# Side-chain changes in an antibody Fv designed against PaREP2b

The target, PaREP2b from Thermofilum sp.: MAWRLSKFAARIELARKLRERGFYVRWHAYEFLLGYRGRLIGTLFLEPSKGRATLYCKRGAPLAEIERALREALSEVAGGVKLEVKEVG

The starting Fv, with its heavy and light variable domains: VH: EVQLVESGGGLVQPGGSLRLSCAASGLTASFMPTRWVRQAPGKGLEWVSLIVYPDNTYYADSVKGRFIISRHNSKNILYLQMNSLRAEDTAVYFCARFDFSGETLVWGQGTAVTVSA VL: DIQLTQSPSFLSASVGDRVTITCRASQGIDYELAWYQQKPGRAPKLLIYAGDILQSGVPSRFSGSGSGTVFTLTISSLQPEDFATYYCQQYYGLPYTFGQGTKLEIK

The two are predicted to dock like this:
């Protein structure tokens, strides 16, 4: 359930799952700075009470790969999280 | 390193408006959520607002409906539009953003707002 | 909203004393609590985050402990430069609220 991401341990596990999939990850509270293939790509922001995660992503990133990897990592940590992707800049 | 500079503070009458600015610099500045925190004279810190991106904003109950946080799309400038100001909004206003390179919350120096008849 | 209550609100102590400040949350916040030091006319300075992790550059006489609803900041041997107001802040859930502060005076 998406509310699991309100737990500190679940966010530690999410970071670990993302790193296993090739992401550079730094995070604080609900803010995850992501890099992929040597480039910073944007910020993932978690809203567990709304069952939502939003990636604010640079134009030109390989979105299909990134989105697939994010969906897989999120589902392994907490079911019921809706991922939105918004291209910025 | 992220650096933050606030501006736009001043003296304003109750019911008036004022716009604060927070200029940010650094590699991750355009991606990172930024917050406003205020401190009334002789009082504690109060979280005011957070912006993740223009369409994702949050406010303390004490300012909801009166304050609007926004950002300039093409510049690393954050705004806090303060409307319907009250005496209790008198405070130094800080902007703050997490800096992952230093693993700390970076604060500006603050800008003073005085709401007085 | 998650309310944080600090105790004591005001504390007077001598150089060399061990000082403990407590922060109580109105609901569980896991480890997502930070401690700040603020001197008059300055922006707050982060001391401790995640309940017990010392920020780089902060003297080792500062320590944090706790989880869930009760957290403590300890200064093991008070120094003259530790005169300040101390705040806890939770970042478990928006709005990221602060405690009311603890003013520490050095005798």
């Amino acid at each position: 359930m998406a509310w699991r991401l309100s737990k500190f341990a679940a966010r530690i596990e999410l970071a670990r799952k993302l790193r296993e999939r090739g992401f550079y990850v730094r995070w604080h509270a609900y803010e995850f700075l992501l890099g992929y293939r040597g480039r910073l790509i944007g910020t993932l922001f978690l809203e567990p009470s709304k069952g939502r995660a939003t990636l604010y992503c640079k134009r030109g990133a390989p979105l299909a790969e990134i989105e697939r990897a994010l969906r897989e990592a999120l589902s392994e940590v907490a079911g019921g999280v809706k991922l939105e992707v918004k291209e910025v800049g | 390193e992220v650096q933050l500079v606030e501006s736009g503070g001043g003296l304003v009458q109750p019911g008036g408006s004022l716009r604060l600015s927070c200029a940010a610099s650094g590699l991750t500045a355009s991606f990172m959520p930024t917050r406003w925190v205020r401190q009334a004279p002789g009082k504690g810190l109060e979280w005011v607002s957070l912006i993740v991106y223009p369409d994702n904003t949050y406010y303390a109950d004490s300012v909801k409906g009166r304050f609007i946080i926004s950002r300039h799309n093409s510049k690393n400038i954050l705004y806090l539009q303060m409307n319907s100001l009250r005496a209790e909004d008198t405070a130094v206003y800080f902007c703050a953003r997490f800096d992952f390179s230093g693993e700390t919350l970076v604060w500006g120096q603050g800008t003073a707002v005085t709401v007085s008849a | 909203d998650i309310q944080l209550t600090q105790s004591p609100s005001f504390l007077s102590a001598s150089v060399g004393d061990r000082v403990t400040i407590t922060c109580r949350a109105s609901q569980g916040i896991d480890y997502e609590l930070a401690w700040y030091q603020q001197k008059p006319g300055r922006a707050p300075k982060l001391l401790i985050y995640a309940g017990d992790i010392l920020q780089s550059g902060v003297p080792s006489r500062f320590s944090g402990s706790g989880s869930g609803t009760v957290f403590t900041l300890t200064i093991s041997s008070l120094q003259p430069e530790d005169f300040a107001t101390y705040y806890c802040q939770q970042y478990y859930g928006l709005p990221y609220t602060f405690g009311q502060g603890t003013k520490l005076e050095i005798k």

The site spans target strands carrying R26, H28, E31, F45 and Y56, contacted mainly by the heavy chain, and a neighbouring patch around F8 and R11, contacted by the light chain. Numbering is sequential along each chain.

All structures and binding effects here are predictions, not experimental findings. Each step changes the baseline, meaning the best design so far, and is compared with it.

## 1. Heavy P33H

Heavy P33, in CDR-H1, packs against target E31. One would expect the P33H variant to bind far more weakly than the baseline, which is retained. No reliable pose emerges, so the cause is uncertain: histidine may be too bulky here, or the loop may need proline's rigidity.

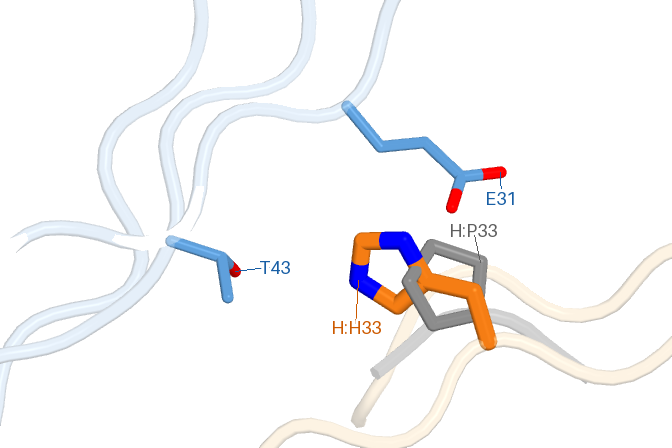
Heavy P33H near target E31 and T43, with the old side chain in gray, the new in orange and target residues in blue. Here and below, any dashes link polar atoms that lie close in one sampled model; a bond that most other predictions lack is treated as absent in the text.

## 2. Heavy R35E

Heavy R35 forms a salt bridge with target E31. Per the model, R35E probably lowers affinity sharply, and it is dropped. The variant cannot be placed with confidence. Reversing the charge would bring two carboxylates together, so repulsion may matter more than the missing bridge.

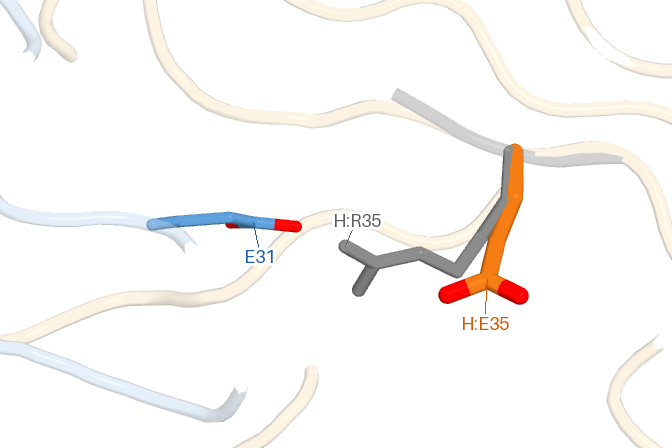
Heavy R35E, laid onto the baseline pose, beside target E31.

## 3. Light E32V

Light E32, in CDR-L1, lies against target F8 and pairs with target R11. The predicted result of E32V is that binding deteriorates severely, so glutamate stays. Again there is no trustworthy pose. Valine cannot balance the arginine's charge, which plausibly explains the loss.

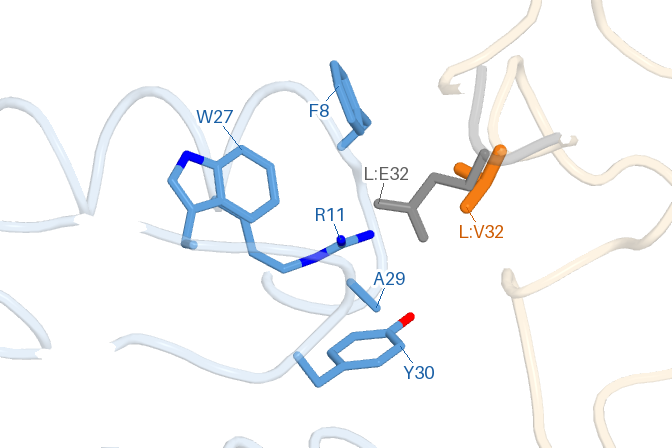
Light E32V, overlaid on the baseline pose, with target F8, R11 and Y30.

## 4. Heavy Y53Q

Heavy Y53, in CDR-H2, rests on target Y56 and V88. With Y53Q in the binder, computed affinity rises, and this variant becomes the baseline. Glutamine touches the same residues, while heavy D55 now packs against and hydrogen-bonds to target Y56. Removing the bulky ring may let the loop settle closer.

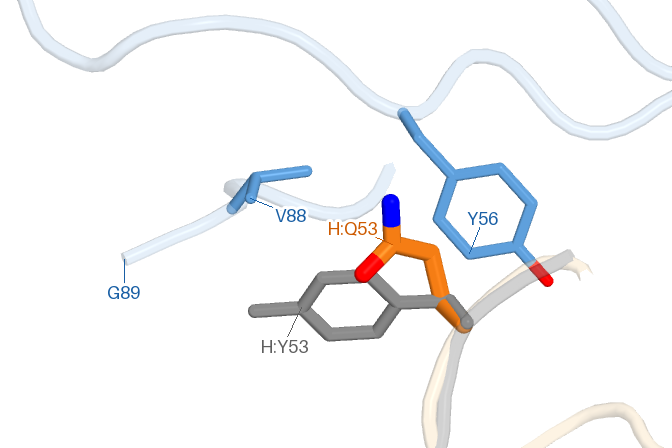
Heavy Y53Q beside target Y56 and V88.

## 5. Heavy M32H

Heavy M32, in CDR-H1, packs against target E31. Under M32H, the modelled interaction is disfavoured, and methionine is kept. Histidine contacts target L33 instead; heavy F31 loses its backbone hydrogen bond to target T43, and heavy D55 its packing on target Y56. A rigid ring may sit less comfortably in this loop than flexible methionine.

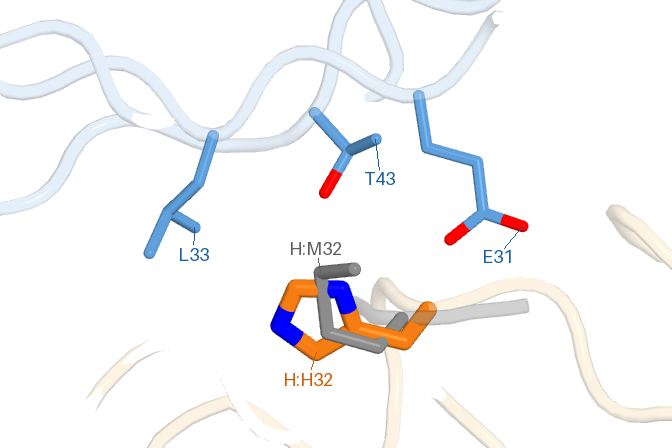
Heavy M32H with target E31, L33 and T43.

## 6. Heavy F31Y

Heavy F31 lies on target G42 and K58, and its backbone hydrogen-bonds to target T43. The F31Y mutant is predicted to bind about as well as the baseline and is not adopted. Tyrosine keeps these contacts and also reaches target L40 and V88, while heavy M32 leaves target E31. Either ring seems to serve, with no evident benefit from the hydroxyl.

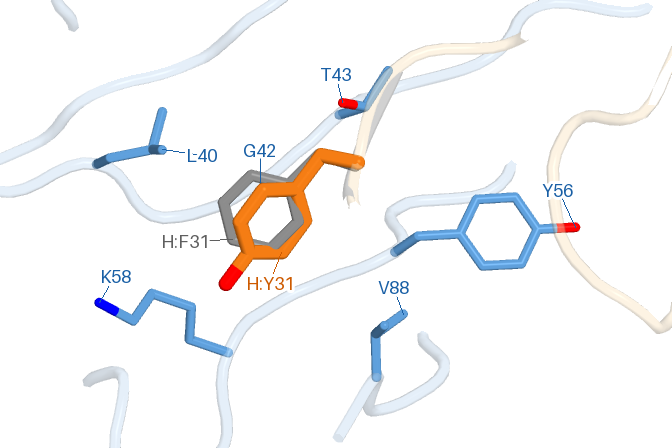
Heavy F31Y among target L40, G42, T43, K58 and V88.

## 7. Heavy Q53G

Heavy Q53 packs against target Y56 and V88. One would expect Q53G to bind about as tightly as the baseline, so glutamine remains. Glycine only grazes target Y56, and heavy D55 loses its hydrogen bond there, among other shifts. In exchange, heavy N56 and Y58 hydrogen-bond to target E47 and K50, respectively. Since glycine matches glutamine, step 4 probably owes more to removing tyrosine than to any particular new contact.

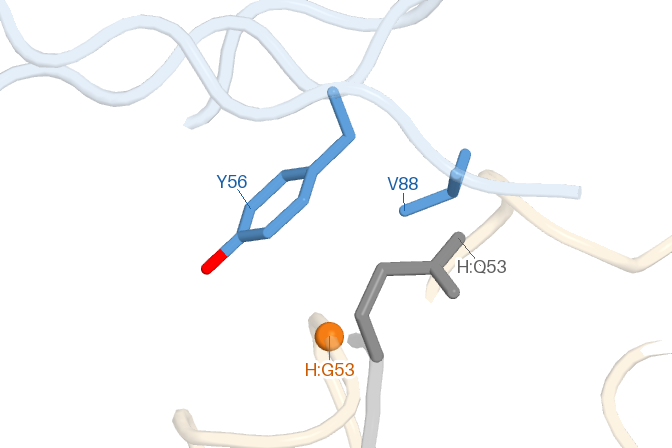
Heavy Q53G next to target Y56 and V88.

## 8. Heavy D55E

Heavy D55, in CDR-H2, forms a salt bridge with target K86 and both packs against and hydrogen-bonds to target Y56. According to the model, D55E probably lowers affinity, and it is set aside. Glutamate keeps the bridge but leaves target Y56, which bonds to heavy N56 instead. With charge unchanged, the extra methylene likely places the carboxylate less well.

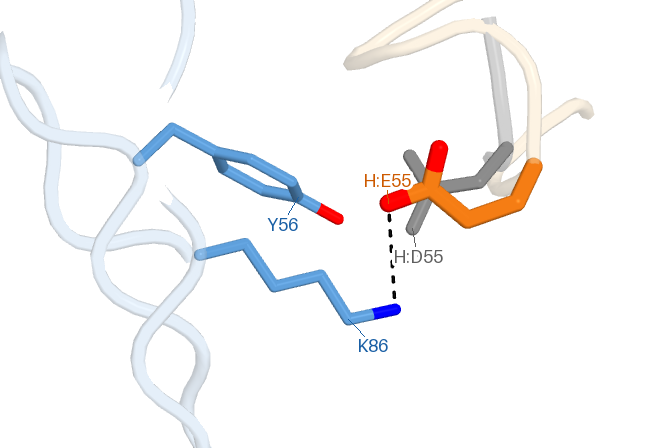
Heavy D55E with target Y56 and K86.

## 9. Heavy F98W

Heavy F98, in CDR-H3, packs against target H28. For F98W, the prediction is that binding improves greatly, making it the new baseline. Tryptophan meets the same histidine, and its broader ring may fill the space better.

The interface also shifts. Heavy P33 gains packing on target F45, and heavy N56 and Y58 hydrogen-bond to target E47 and K50. Losses include the heavy R35 bridge to target E31 and the heavy F31 backbone bond to target T43, so neither appears essential.

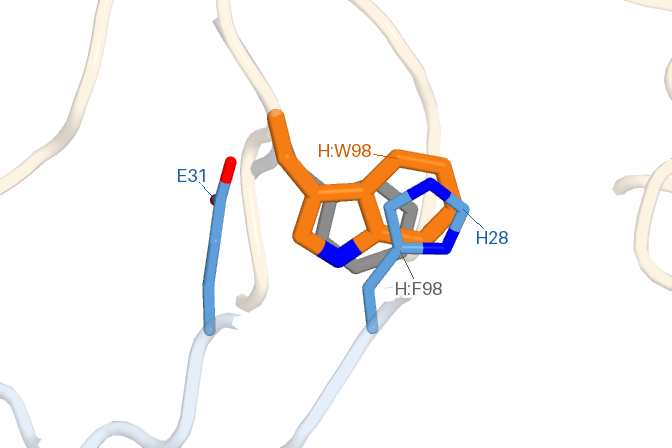
Heavy F98W near target H28 and E31.

## 10. Heavy F31Q + P33L + F100D + light Y92M

Heavy F31 covers target G42, K58 and V88, and heavy P33 touches target E31 and F45. Heavy F100, in CDR-H3, lies across target R26, W27, H28 and L33, while light Y92, in CDR-L3, contacts target S6 and Y30. When these changes enter together, predicted affinity falls steeply, and none is kept. No dependable pose results. Losing three aromatic rings and a proline could remove much of the fit, but no single change can be blamed.

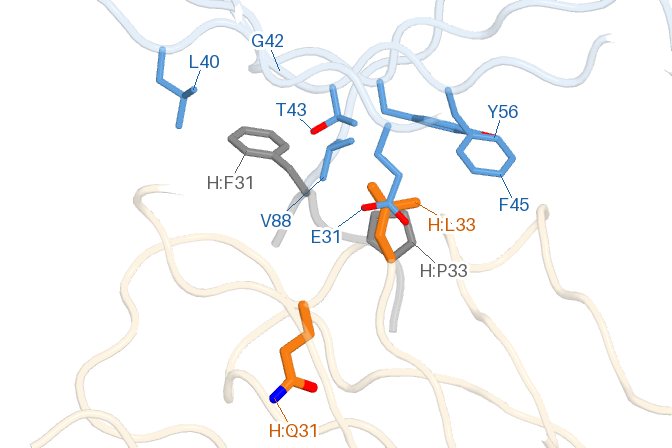
Heavy F31Q + P33L, superimposed on the baseline pose, with target E31, G42, F45 and V88.

## 11. Light Y92L

Light Y92 packs against and hydrogen-bonds to target S6, and its backbone bonds to target Y30. Under Y92L, the computed interaction is less favourable, and the baseline stands. Leucine keeps the packing and backbone bond but cannot hydrogen-bond to target S6; the heavy R35 bridge to target E31 returns. A branched, nonpolar side chain may suit this spot less than a polar ring.

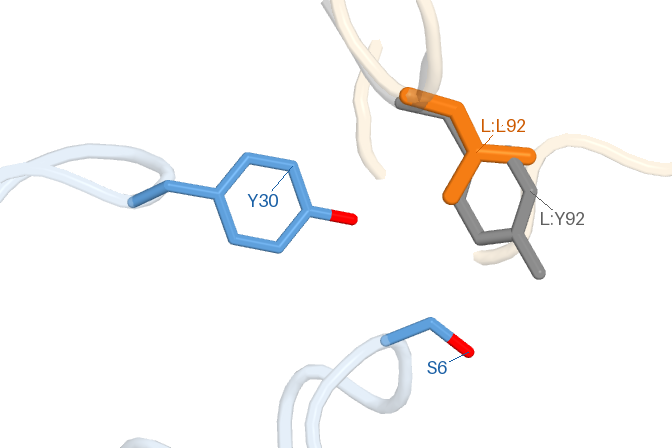
Light Y92L beside target S6 and Y30.

## 12. Light Y92H

The same tyrosine, contacting target S6 and Y30, now becomes histidine. The Y92H mutant should, by prediction, bind much as the baseline does, and tyrosine is retained. Histidine keeps only the backbone bond to target Y30, while light D30 and E32 gain packing on target F8. The hydrogen bond to target S6 thus seems dispensable, and its loss alone does not explain leucine's result.

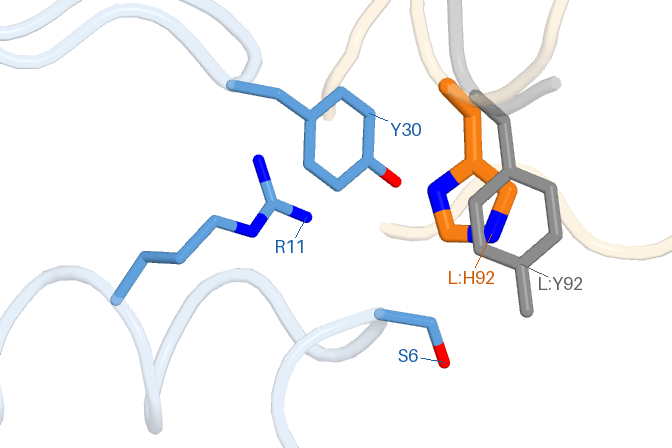
Light Y92H with target S6, R11 and Y30.

## 13. Light Y31L + E32D + G51A + Y92H

Light Y31 packs against target F8, light E32 pairs with target R11, and light Y92 contacts target S6 and Y30. Light G51, in CDR-L2, makes no lasting contact. One would expect this combination to bind more tightly, and all four changes enter the baseline.

Light L31 still touches target F8, light D32 keeps the salt bridge, and light H92 packs on target S6 while keeping the backbone bond. Light A51 stays clear of the target, and light D30 shifts its packing from target K7 to F8. Smaller side chains may fit more closely around F8, but no individual change can be credited; Y92H alone was neutral.

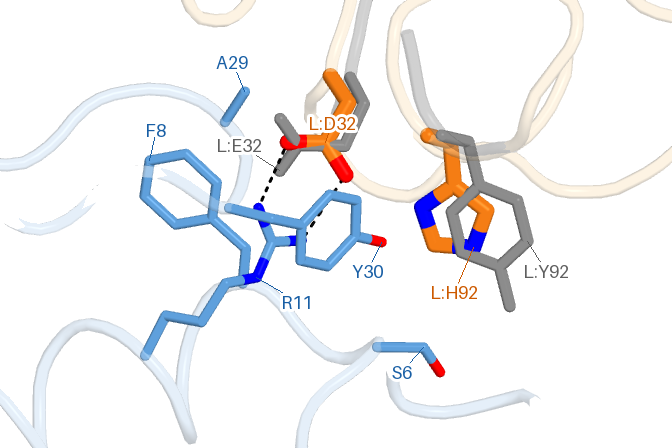
Light E32D + Y92H with target S6, F8, R11 and Y30.

## 14. Heavy L27G + R35F + Y58I + F100Y

Heavy L27 and R35 only brush target L40 and H28, respectively. Heavy Y58 hydrogen-bonds to target E47, and heavy F100 spans target R26, W27, H28 and L33. Per the model, this set probably reduces affinity greatly, and it is discarded.

Heavy G27, F35 and I58 make no persistent contacts. Heavy Y100 gains a hydrogen bond to target E31 but leaves H28, and heavy T28 and M32 lose their packing on the target. The lost E47 bond and a loosened CDR-H1 may both contribute, though the effects cannot be separated.

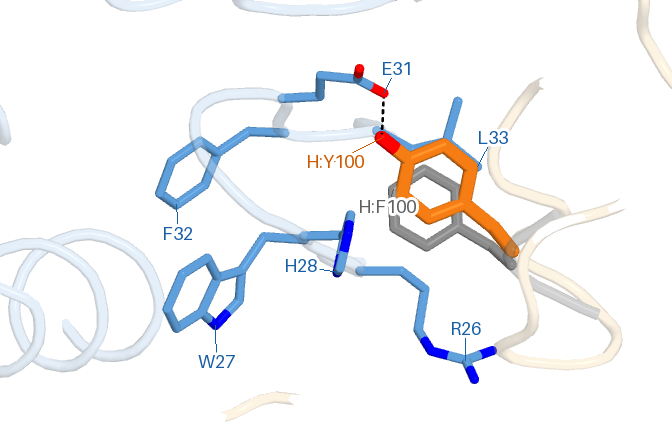
Heavy F100Y among target R26, W27, H28, E31 and L33.

## 15. Light D32T

Light D32 forms a salt bridge with target R11. With D32T, predicted binding deteriorates, and aspartate stays. Threonine makes only glancing contact with target F8 and R11. Together with valine in step 3, this suggests that the position needs a negative charge, for which a hydroxyl does not substitute.

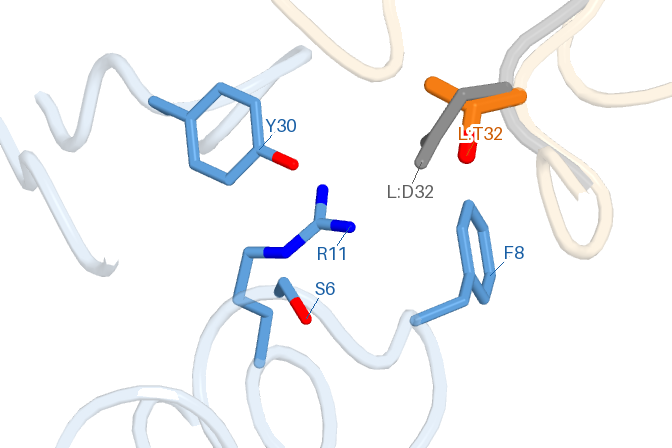
Light D32T near target F8 and R11.

## The resulting design and the site's preferences

The best design comes from step 13 and carries heavy Y53Q + F98W and light Y31L + E32D + G51A + Y92H. It has a confidently modelled interface and is predicted to bind far better than the starting Fv.

Its sequence: VH: EVQLVESGGGLVQPGGSLRLSCAASGLTASFMPTRWVRQAPGKGLEWVSLIVQPDNTYYADSVKGRFIISRHNSKNILYLQMNSLRAEDTAVYFCARWDFSGETLVWGQGTAVTVSA VL: DIQLTQSPSFLSASVGDRVTITCRASQGIDLDLAWYQQKPGRAPKLLIYAADILQSGVPSRFSGSGSGTVFTLTISSLQPEDFATYYCQQYHGLPYTFGQGTKLEIK

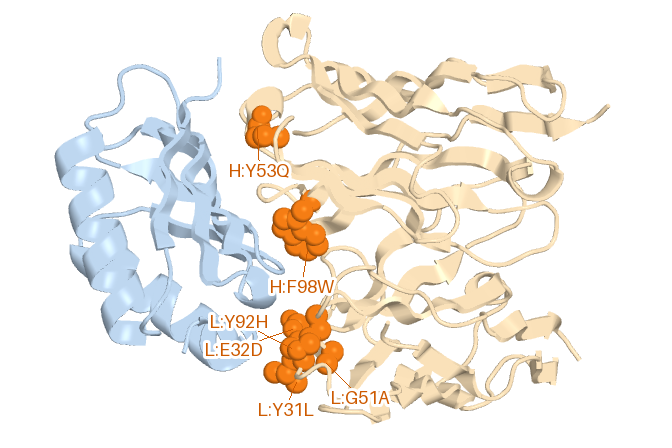
The final complex, with the target in pale blue, the binder in pale orange and side chains that differ from the start as orange spheres.

The predictions favour aromatic packing on the target's strands. Tryptophan at heavy 98, against target H28, gives the largest gain, and heavy 31 accepts phenylalanine or tyrosine. Heavy F100 covers target R26 to H28 and L33, although it is never changed alone. Heavy M32 and P33 are both preferred to histidine, and heavy 53 does better with glutamine or glycine than with tyrosine.

The target's basic residues favour acidic partners: aspartate or glutamate at light 32 for target R11, and the shorter aspartate at heavy 55 for target K86 and nearby Y56. Light 92 prefers a polar ring, tyrosine or histidine, to leucine. The predictions argue against an uncharged residue at light 32, an acid at heavy 35 facing target E31, and stripping several aromatic contacts at once.